# Substitutions in an Antibody Fv against a Rhodobacterales GNAT Family N-Acetyltransferase

The target is a GNAT family N-acetyltransferase from Rhodobacterales, and the binder is an antibody Fv, with residues numbered sequentially along each chain.

Target sequence: MAEIVVTDPTSLDAGKIGAILSEHVDMTEWHPRVHSRAEEIHFASRMIALGWVRVARLDGAVIGFLACDRHDIVALYIHSGAQRQGVGKTLMLDAKQSKAHLTAWSYAQNIQAQNFYQSEGFTEDHRTDGCQNDLKLPDIKYTWNHNT

Starting design, VH and VL: VH: DVQLQESGPSLVKPSQTLSLTCSVTGDSVAAIQLSWIRKFPGNRLEYMGYVQLMDRKDYNPSLKSRISITRDTSKNQYYLDLNSVTTEDTATYYCANLLENYWGQGTLVTVSA VL: DIVLTQSPATLSVTPGNSVSLSCRASQSIKKSLHWYQQKSHESPRLLIKAASTLESGIPSRFSGSGSGTDFTLSINSVETEDFGMYFCQQFYDLLVTFGGGTKLEIK

Predicted complex (target, then binder):
């Protein structure tokens, strides 16, 4: 019985974090690949340096991460082999502990993410046709408030 | 060292689209978060918007219907398009990384008939 | 929007004297405020981070104080190179806003 632990990352975790992001892109049919794997590791390094990242570990291995800029969840991704084990809920609980509110965006085609945010007490704020994102895919803004 | 340099027209006619380029050296435009800020003749600064580190954009609500911010990783350039300009859009336009604190030199754009 | 109100709009000072510039926020922003200097024909230059932390390379005659809604930039013994515009900027919210500025000019 292994326990999921949320910790700060080290700079050495950038490769693992980038790999989780790259794997999500590769496995998601509707998600075009617009960035190289090397660029995605560079994203991870930059997010770590900005202090945005918390990682979920199982037996020392990075199995997911959440990046948050102030109140905005920039990224939340779980390793494919760790899906449905409460990793996302554990990362989200960690993020909620110090925040009065959070925001997040999900592509409209990402039903799994929408269901997750709804189950975590987020509500839909509005939708766009995607004109403001790089992929030009419809997206949805979600909000969560600690004390409604 | 990261350097930012704005370029584009210095004069634009009302109702046209203002298009500016920010050229980036010393880092990849795909891996940094850049913003557009403008300074009006009365010295008021206005944050216009940015492209978030990965793939999301956020715009000042006052500009949301007119603004587009994009980037081209192959040219390492960051762009601003502002549609339907009026003389009130006359300003010096800057690209900047507000998270890591570096600014371009700015470019003055005059909107005049 | 978080509104930042700077005062005075213009401050005339003889070099060697000390000055204080005010920035007031419309709601608490804790310490999420930067101070910038902008001289003619230059881009803004960060002076003070997070209300009170002096940026590397900025002279120690500059200092910042305050939290919540009231913030002060102080310049001890103003030098001729210090004349120009001074702006505060909040980063408490994702929608960044700037103060209207204070012009520091020679008396």
């Amino acid at each position: 019985m292994a326990e999921i632990v949320v910790t700060d990352p080290t700079s050495l975790d950038a490769g693992k974090i980038g790999a989780i992001l790259s794997e999500h892109v590769d496995m998601t049919e509707w998600h075009p690949r617009v960035h190289s794997r090397a660029e995605e590791i560079h994203f991870a390094s930059r997010m770590i340096a900005l202090g945005w990242v918390r990682v979920a570990r199982l037996d020392g291995a990075v199995i997911g991460f959440l990046a948050c800029d102030r109140h905005d969840i920039v990224a939340l991704y779980i390793h494919s082999g760790a899906q449905r084990q409460g990793v996302g809920k554990t990362l989200m609980l960690d993020a909620k502990q110090s925040k009065a509110h959070l925001t997040a965006w999900s592509y409209a085609q990402n039903i799994q993410a929408q269901n997750f945010y709804q189950s975590e007490g987020f509500t839909e704020d509005h939708r766009t046709d995607g004109c403001q994102n790089d992929l030009k895919l419809p997206d949805i803004k979600y909000t969560w408030n600690h004390n409604t | 060292d990261v350097q930012l340099q704005e370029s584009g027209p210095s004069l634009v006619k009302p109702s046209q689209t203002l298009s500016l380029t920010c050229s980036v050296t010393g880092d990849s435009v795909a891996a940094i978060q850049l913003s557009w800020i403008r300074k009006f003749p009365g010295n008021r600064l206005e944050y216009m918007g940015y492209v978030q580190l990965m793939d999301r954009k956020d715009y000042n609500p006052s500009l949301k219907s007119r603004i587009s911010i994009t980037r081209d990783t192959s040219k390492n350039q960051y762009y601003l398009d502002l549609n339907s300009v009026t003389t009130e859009d006359t300003a010096t336009y800057y690209c900047a990384n507000l998270l890591e604190n570096y600014w371009g030199q700015g470019t003055l754009v005059t909107v005049s008939a | 929007d978080i509104v930042l109100t700077q005062s005075p709009a213009t401050l005339s000072v003889t070099p060697g004297n000390s000055v204080s510039l005010s920035c007031r926020a419309s709601q608490s922003i804790k310490k999420s405020l930067h101070w910038y200097q902008q001289k003619s024909h230059e881009s803004p230059r960060l002076l003070i981070k997070a209300a009170s932390t002096l940026e590397s390379g900025i002279p120690s005659r500059f200092s910042g104080s305050g939290s919540g809604t009231d913030f002060t930039l102080s310049i001890n013994s103003v030098e001729t190179e210090d004349f120009g515009m001074y702006f505060c900027q909040q980063f408490y919210d994702l929608l960044v806003t700037f103060g209207g500025g204070t012009k520091l000019e020679i008396k």

No laboratory measurement stands behind what follows: the structures are computed, and each effect is called from a structure prediction model's own judgement of the interface.

## VH A30S

The starting design serves as the first template, the best design so far against which each step is compared. VH Ala30 lies in CDR-H1, where it makes only slight contact with the target's Glu39 and Phe43. The substitution adds a small hydroxyl group.

Taken on its own, A30S appears to be binding-neutral in the prediction, and the template stays unchanged. Ser30 touches the same two residues just as lightly. A salt bridge between VH Lys57 and the target's Asp134 disappears from the model, which the contacts at position 30 do not explain.

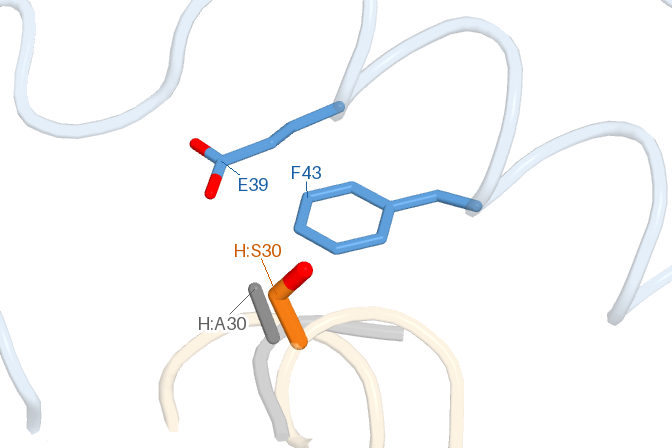
VH A30S, with the old side chain in gray, the new one in orange and the target's Glu39 and Phe43 in blue. In every panel, a dashed line is a polar contact in that particular model; some don't hold up in repeat predictions, and the text doesn't count them.

## VH R56K, VH E100R and VL Y92Q

Three substitutions enter together. VH Arg56, in CDR-H2, packs against the target's Trp105 and forms a salt bridge with Asp139. VH Glu100, in CDR-H3, pairs with the target's Arg46 in another salt bridge. VL Tyr92, in CDR-L3, lightly touches Arg70 and His71.

Compared with the template, the triple variant is predicted to reduce affinity for the target by a large margin, so none of it is kept. The model no longer settles on a credible placement of the binder, leaving no new contacts to read. E100R probably contributes, since it sets a positive charge where a negative one had faced Arg46, but the shares of the three cannot be separated.

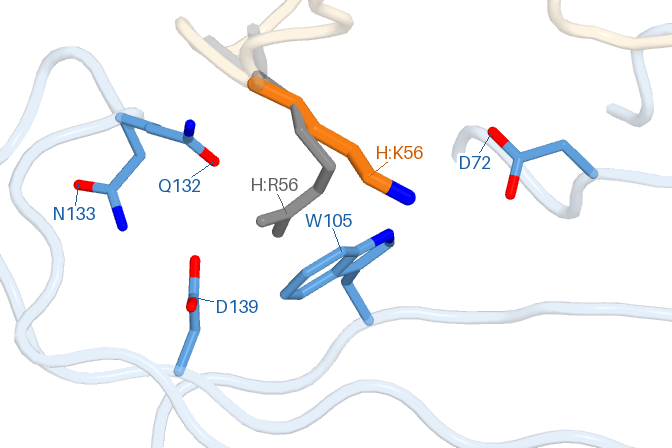
VH R56K laid onto the earlier design's pose, with the target's Asp72, Trp105, Gln132, Asn133 and Asp139.

## VH D55K

VH Asp55, in CDR-H2, packs on the target's Asp134 and shares a backbone-to-backbone hydrogen bond with it. Lysine reverses the side chain's charge.

Modelled in complex with the target, the D55K variant is seemingly no different as a binder, and the template is retained. Lys55 keeps the backbone bond, packs on Val74 and hydrogen-bonds to that residue's backbone. Meanwhile VH Gln52 loses its packing on Val74, and VH Lys57 its salt bridge with Asp134. The likely reading is that gains and losses offset each other.

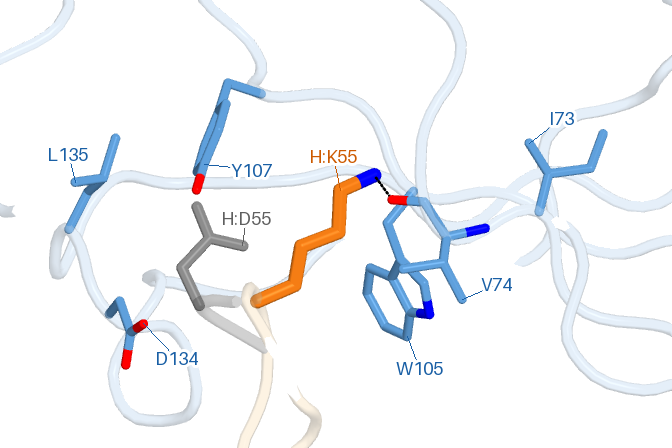
VH D55K, with the target's Ile73, Val74, Trp105, Tyr107, Asp134 and Leu135.

## VH K57I

VH Lys57, also in CDR-H2, packs on the target's Gln132 and joins it through a backbone-to-backbone hydrogen bond. Its charged end forms a salt bridge with Asp134 but also lies near Lys136, a like charge. Isoleucine replaces that charge with a branched, nonpolar side chain.

If K57I is introduced, the predicted verdict for binding is improvement, and Ile57 enters the template. The backbone pairing and the packing on Gln132 persist, with added packing on Asn133. VH Lys64 also gains a hydrogen bond to Gln132. Relief from the repulsion near Lys136 may outweigh the lost salt bridge.

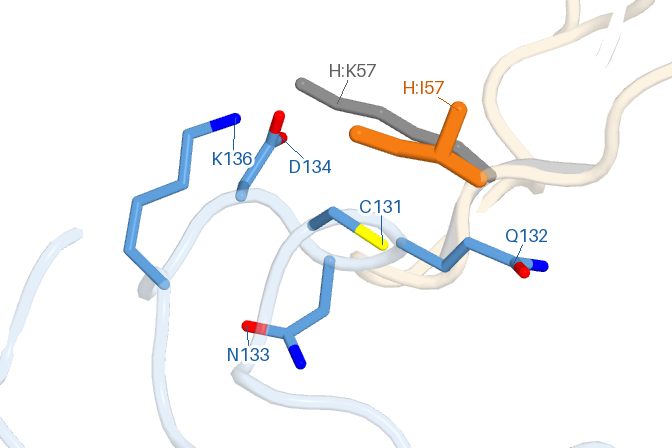
VH K57I, with the target's Cys131, Gln132, Asn133, Asp134 and Lys136.

## VH M54F and VH I57S

VH Met54, in CDR-H2, packs on the target's Leu21 and Phe43. The second substitution alters the newly adopted Ile57, which packs on Gln132 and Asn133 and bonds to Gln132 through its backbone.

For this pair, the predicted direction of binding is downward, and both substitutions are dropped. Phe54 trades Leu21 for Met47 while keeping Phe43. Ser57 retains one backbone pairing and its packing on Gln132 but loses Asn133. Hydrogen bonds from VH Asp55 to His35 and from VH Lys64 to Gln132 also vanish. Serine's smaller, more polar side chain may cost packing, though the pair does not show which substitution matters more.

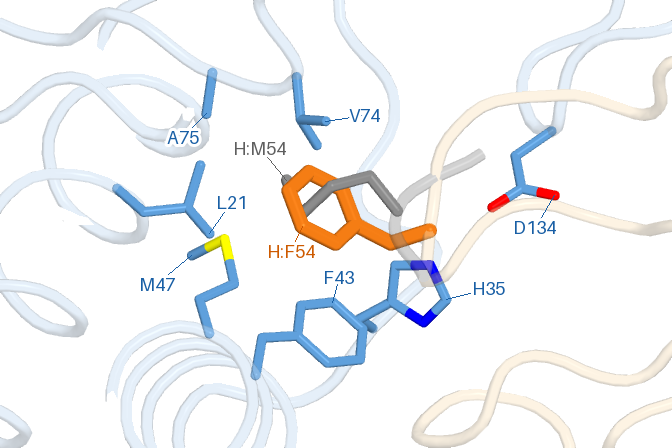
VH M54F, with the target's Leu21, His35, Phe43, Met47, Val74, Ala75 and Asp134.

## VL D93E

VL Asp93, in CDR-L3, meets the target's Arg70 through a hydrogen bond made by its own backbone. Glutamate keeps the negative charge and lengthens the side chain.

Our model suggests that D93E does not affect recognition of the target, so the template stands. Glu93 makes the same backbone bond to Arg70. That is plausible, because the recorded contact does not depend on the side chain.

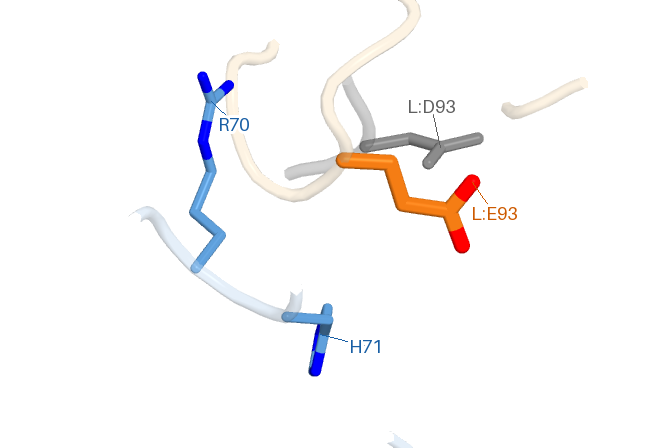
VL D93E, with the target's Arg70 and His71.

## VH E100H

VH Glu100 returns, this time alone. In the template it forms a salt bridge with the target's Arg46, and histidine removes its negative charge.

Taken on its own, E100H appears to disfavor binding in the prediction, and Glu100 is retained. His100 only grazes Arg46. Nearby, VH Gln33 and Gln52 gain packing on the target's Trp52, and Gln52 shifts its hydrogen bond from Asp72 to Asp69, while VH Asp55 loses its bond to His35. The probable reason is the missing negative charge opposite Arg46.

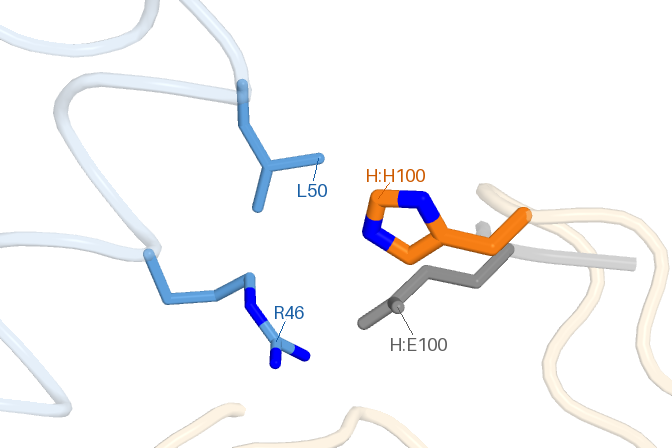
VH E100H, with the target's Arg46 and Leu50.

## VH D58S

VH Asp58, in CDR-H2, makes only slight contact with the target's Gln132. Serine is smaller and uncharged.

Compared with the template, D58S is predicted to preserve affinity for the target, and the template does not change. Ser58 touches Gln132 as lightly as Asp58 did, so there was probably little interaction to lose.

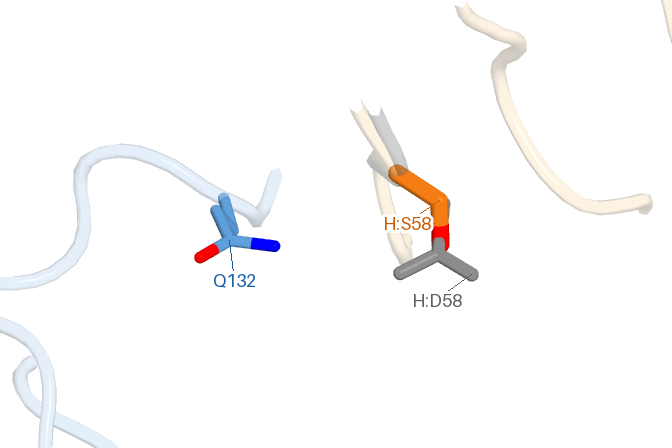
VH D58S, with the target's Gln132.

## VH R56A, VH Y59A and VL F91E

Again three substitutions arrive together. VH Arg56 packs on the target's Trp105, forms a salt bridge with Asp139 and, through its side chain, hydrogen-bonds to the backbone of Gln132. VH Tyr59, also in CDR-H2, packs on Gln132. VL Phe91, in CDR-L3, bonds to Arg70 through its own backbone.

Modelled with the target, this variant is seemingly a much weaker binder, and all three substitutions are discarded. No reliable placement emerges, so the new side chains cannot be assigned contacts. Alanine at positions 56 and 59 removes most of two contacting side chains, a likely but unisolated part of the loss.

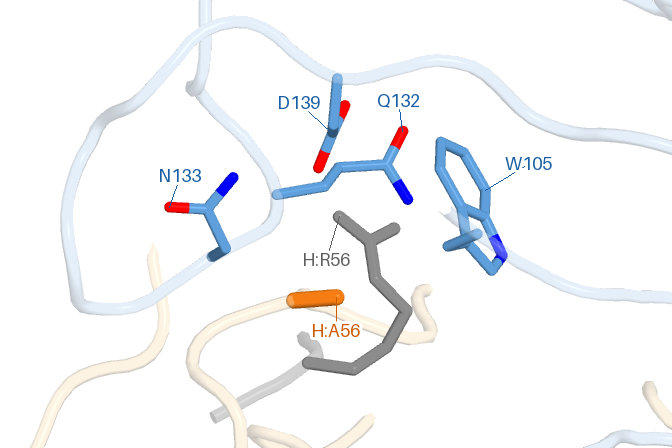
VH R56A laid onto the earlier design's pose, with the target's Trp105, Gln132, Asn133 and Asp139.

## VH A31F and VH D55G

VH Ala31, in CDR-H1, packs on the target's His42 and bonds to Arg46 through its backbone. VH Asp55 packs on Asp134 and Leu135, hydrogen-bonds to His35 and pairs backbone to backbone with Asp134, whose like charge lies close by. Glycine removes the Asp55 side chain.

If A31F and D55G are introduced together, the predicted verdict is improvement, and both join the template. Phe31 keeps the backbone bond and packs on Glu39, His42 and Phe43. Gly55 makes only slight contact with Gln132, Asn133 and Asp134. The larger aromatic surface at position 31 may help, but the pair leaves the credit unassigned.

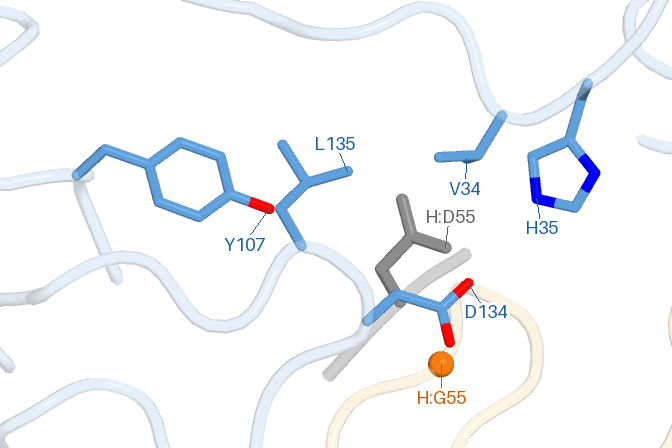
VH D55G, with the target's Val34, His35, Tyr107, Asp134 and Leu135.

## VL D93E on the Updated Template

The same light-chain substitution is now tried beside Phe31, Gly55 and Ile57. VL Asp93 still bonds to the target's Arg70 through its backbone.

For D93E, the predicted direction of binding is again neither up nor down, and Asp93 remains. Glu93 preserves the backbone bond, while VH Leu53 gains packing on Phe43. The unchanged acidic character and backbone contact plausibly account for the result.

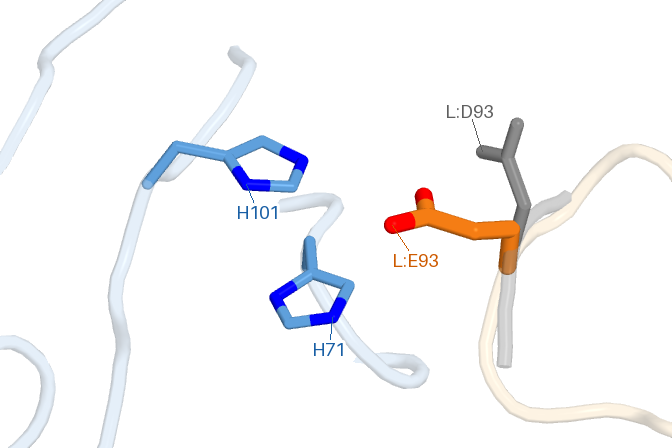
VL D93E on the updated template, with the target's His71 and His101.

## VH L53W and VL Y92Q

VH Leu53, in CDR-H2, packs on the target's Trp52. VL Tyr92 lightly touches Arg70 and His71. The first substitution brings in a much larger aromatic side chain, the second a polar, non-aromatic one.

Our model suggests that the pair hinders recognition of the target, and neither is kept. Trp53 packs on Phe43, Met47, Trp52 and Val74, while VH Met54 loses Val74. Gln92 touches the same residues as before. The contacts, more numerous at position 53, do not explain the decline.

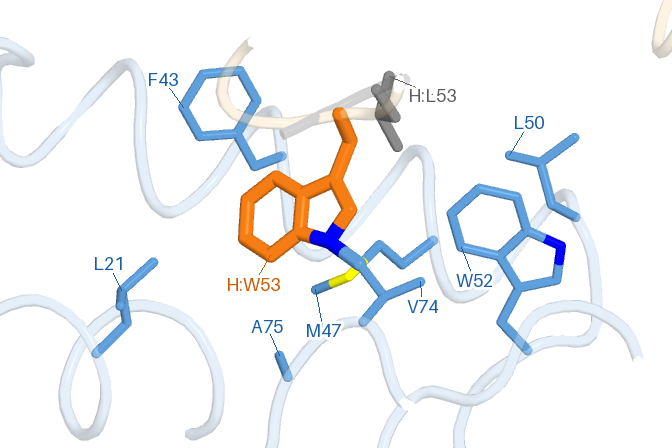
VH L53W, with the target's Leu21, Phe43, Met47, Leu50, Trp52, Val74 and Ala75.

## VH A30I, VH D58F and VL D93E

VH Ala30 slightly touches the target's Phe43, VH Asp58 slightly touches Gln132, and VL Asp93 keeps its backbone bond to Arg70. The two heavy-chain substitutions introduce large nonpolar side chains.

Taken together, the three appear to favor binding strongly in the prediction, and all enter the template. Ile30 packs on Glu39, and Phe58 lightly touches Asp72, Trp105 and Gln132. Glu93 retains its bond. VH Gln33 gains packing on Leu50, and VH Tyr50 gains hydrogen bonds to Asp69 and Arg70, while VL Phe91 loses its bond to Arg70. As D93E was neutral alone in two earlier contexts, the gain more likely stems from A30I, D58F or both.

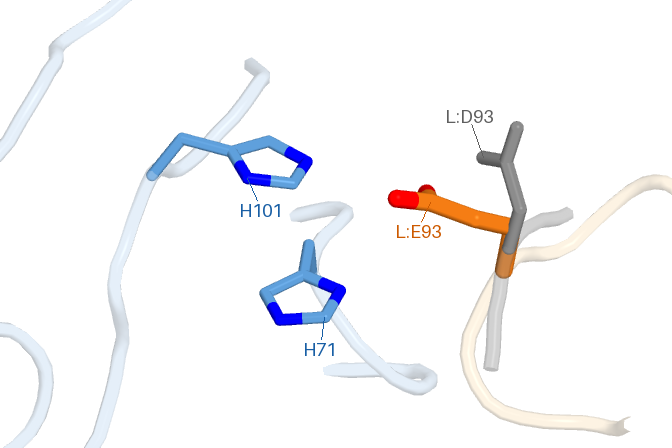
VL D93E in the triple variant, with the target's His71 and His101.

## VH F31Y, VL F91Y and VL Y92D

VH Phe31 packs on the target's Glu39, His42 and Phe43 and bonds to Arg46 through its backbone. VL Phe91 slightly touches Arg70. VL Tyr92 packs on His71 and bonds to it through its backbone.

Compared with the template, this triple variant is predicted to preserve affinity for the target, and the template is left as it was. Tyr31 hydrogen-bonds to His42, packs on His42, Phe43 and Arg46, and keeps its backbone bond. Tyr91 still touches Arg70 lightly. Asp92 holds its backbone bond but loses its packing. Tyrosine probably substitutes well at position 31 because it remains aromatic.

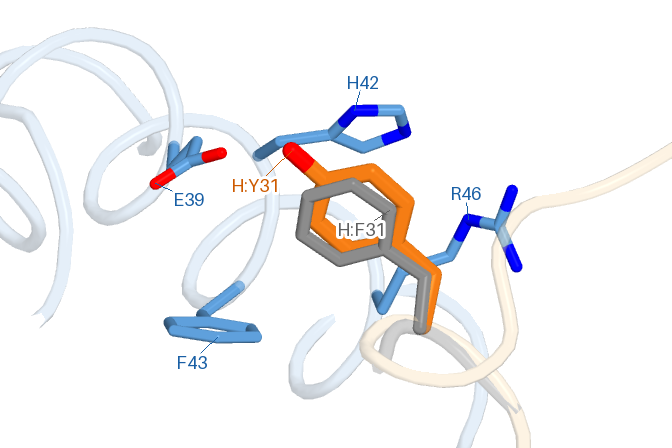
VH F31Y, with the target's Glu39, His42, Phe43 and Arg46.

## VH F31N, VH L53F and VH L99I

VH Phe31 makes the contacts just described. VH Leu53 packs on the target's Phe43, Arg46, Met47 and Trp52, and VH Leu99, in CDR-H3, packs on Leu50.

Modelled in complex with the target, this variant is seemingly a weaker binder, and the template again stands. Asn31 hydrogen-bonds to His42 and packs there, but loses Glu39, Phe43 and the backbone bond to Arg46. Phe53 adds Leu50 to its contacts, and Ile99 still packs on Leu50. The salt bridge from VH Asp27 to Arg46 also disappears. Loss of the aromatic ring at position 31 is a plausible cause, though not an isolated one.

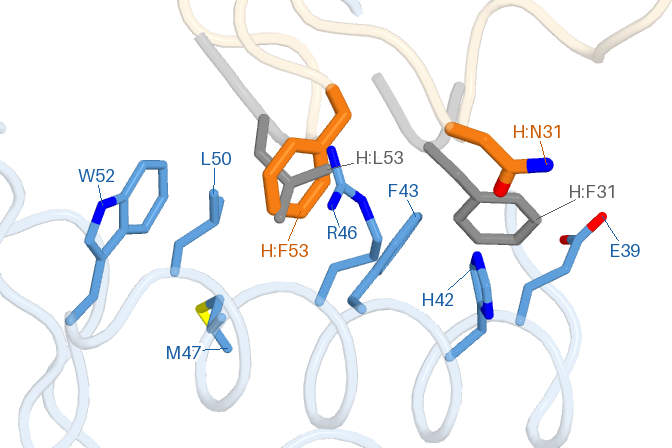
VH L53F and VH F31N, with the target's Glu39, His42, Phe43, Arg46, Met47, Leu50 and Trp52.

## The Final Design

The best design carries A30I, A31F, D55G, K57I and D58F in VH and D93E in VL. It is predicted to bind far better than the starting design.

Final design, VH and VL: VH: DVQLQESGPSLVKPSQTLSLTCSVTGDSVIFIQLSWIRKFPGNRLEYMGYVQLMGRIFYNPSLKSRISITRDTSKNQYYLDLNSVTTEDTATYYCANLLENYWGQGTLVTVSA VL: DIVLTQSPATLSVTPGNSVSLSCRASQSIKKSLHWYQQKSHESPRLLIKAASTLESGIPSRFSGSGSGTDFTLSINSVETEDFGMYFCQQFYELLVTFGGGTKLEIK

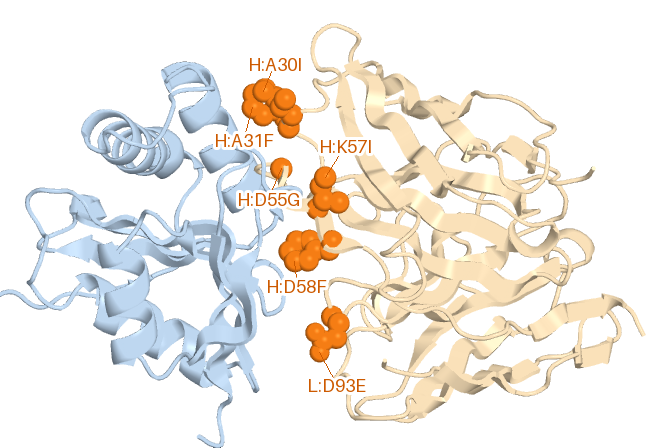
The whole final complex, with the target in pale blue, the binder in pale orange and the side chains that differ from the start as orange spheres.

## What This Target Wants from a Binder

The predictions favor a heavy chain that carries most of the interface. Near the target's Glu39, His42 and Phe43, they favor an aromatic residue at VH 31, where phenylalanine and tyrosine both serve and asparagine appears in a weaker combination. A large nonpolar residue at VH 30 and another at VH 58 accompany the strongest gain, although their shares are unresolved; serine at either position changes little.

Opposite the target's Arg46, a negative charge at VH 100 is the clearest requirement, since histidine alone weakens the prediction. At VH 57, beside Gln132 and near Lys136, isoleucine is favored over lysine, and serine is doubtful. VH Arg56, facing Trp105 and Asp139, and VH Tyr59, on Gln132, are best left in place, as the variants that alter them fare far worse, always in company with other changes.

Leucine at VH 53 seems preferable to tryptophan or phenylalanine, and methionine at VH 54 to phenylalanine, again only from combined substitutions. VH 55 tolerates lysine, and glycine there accompanies a gain. In the light chain, either acid suits VL 93, whose backbone meets Arg70. Acid at VL 91 is best avoided as a precaution, while the evidence at VL 92 is mixed. Extra contacts alone are a poor guide: the tryptophan at VH 53 gains several within a variant predicted to be weaker.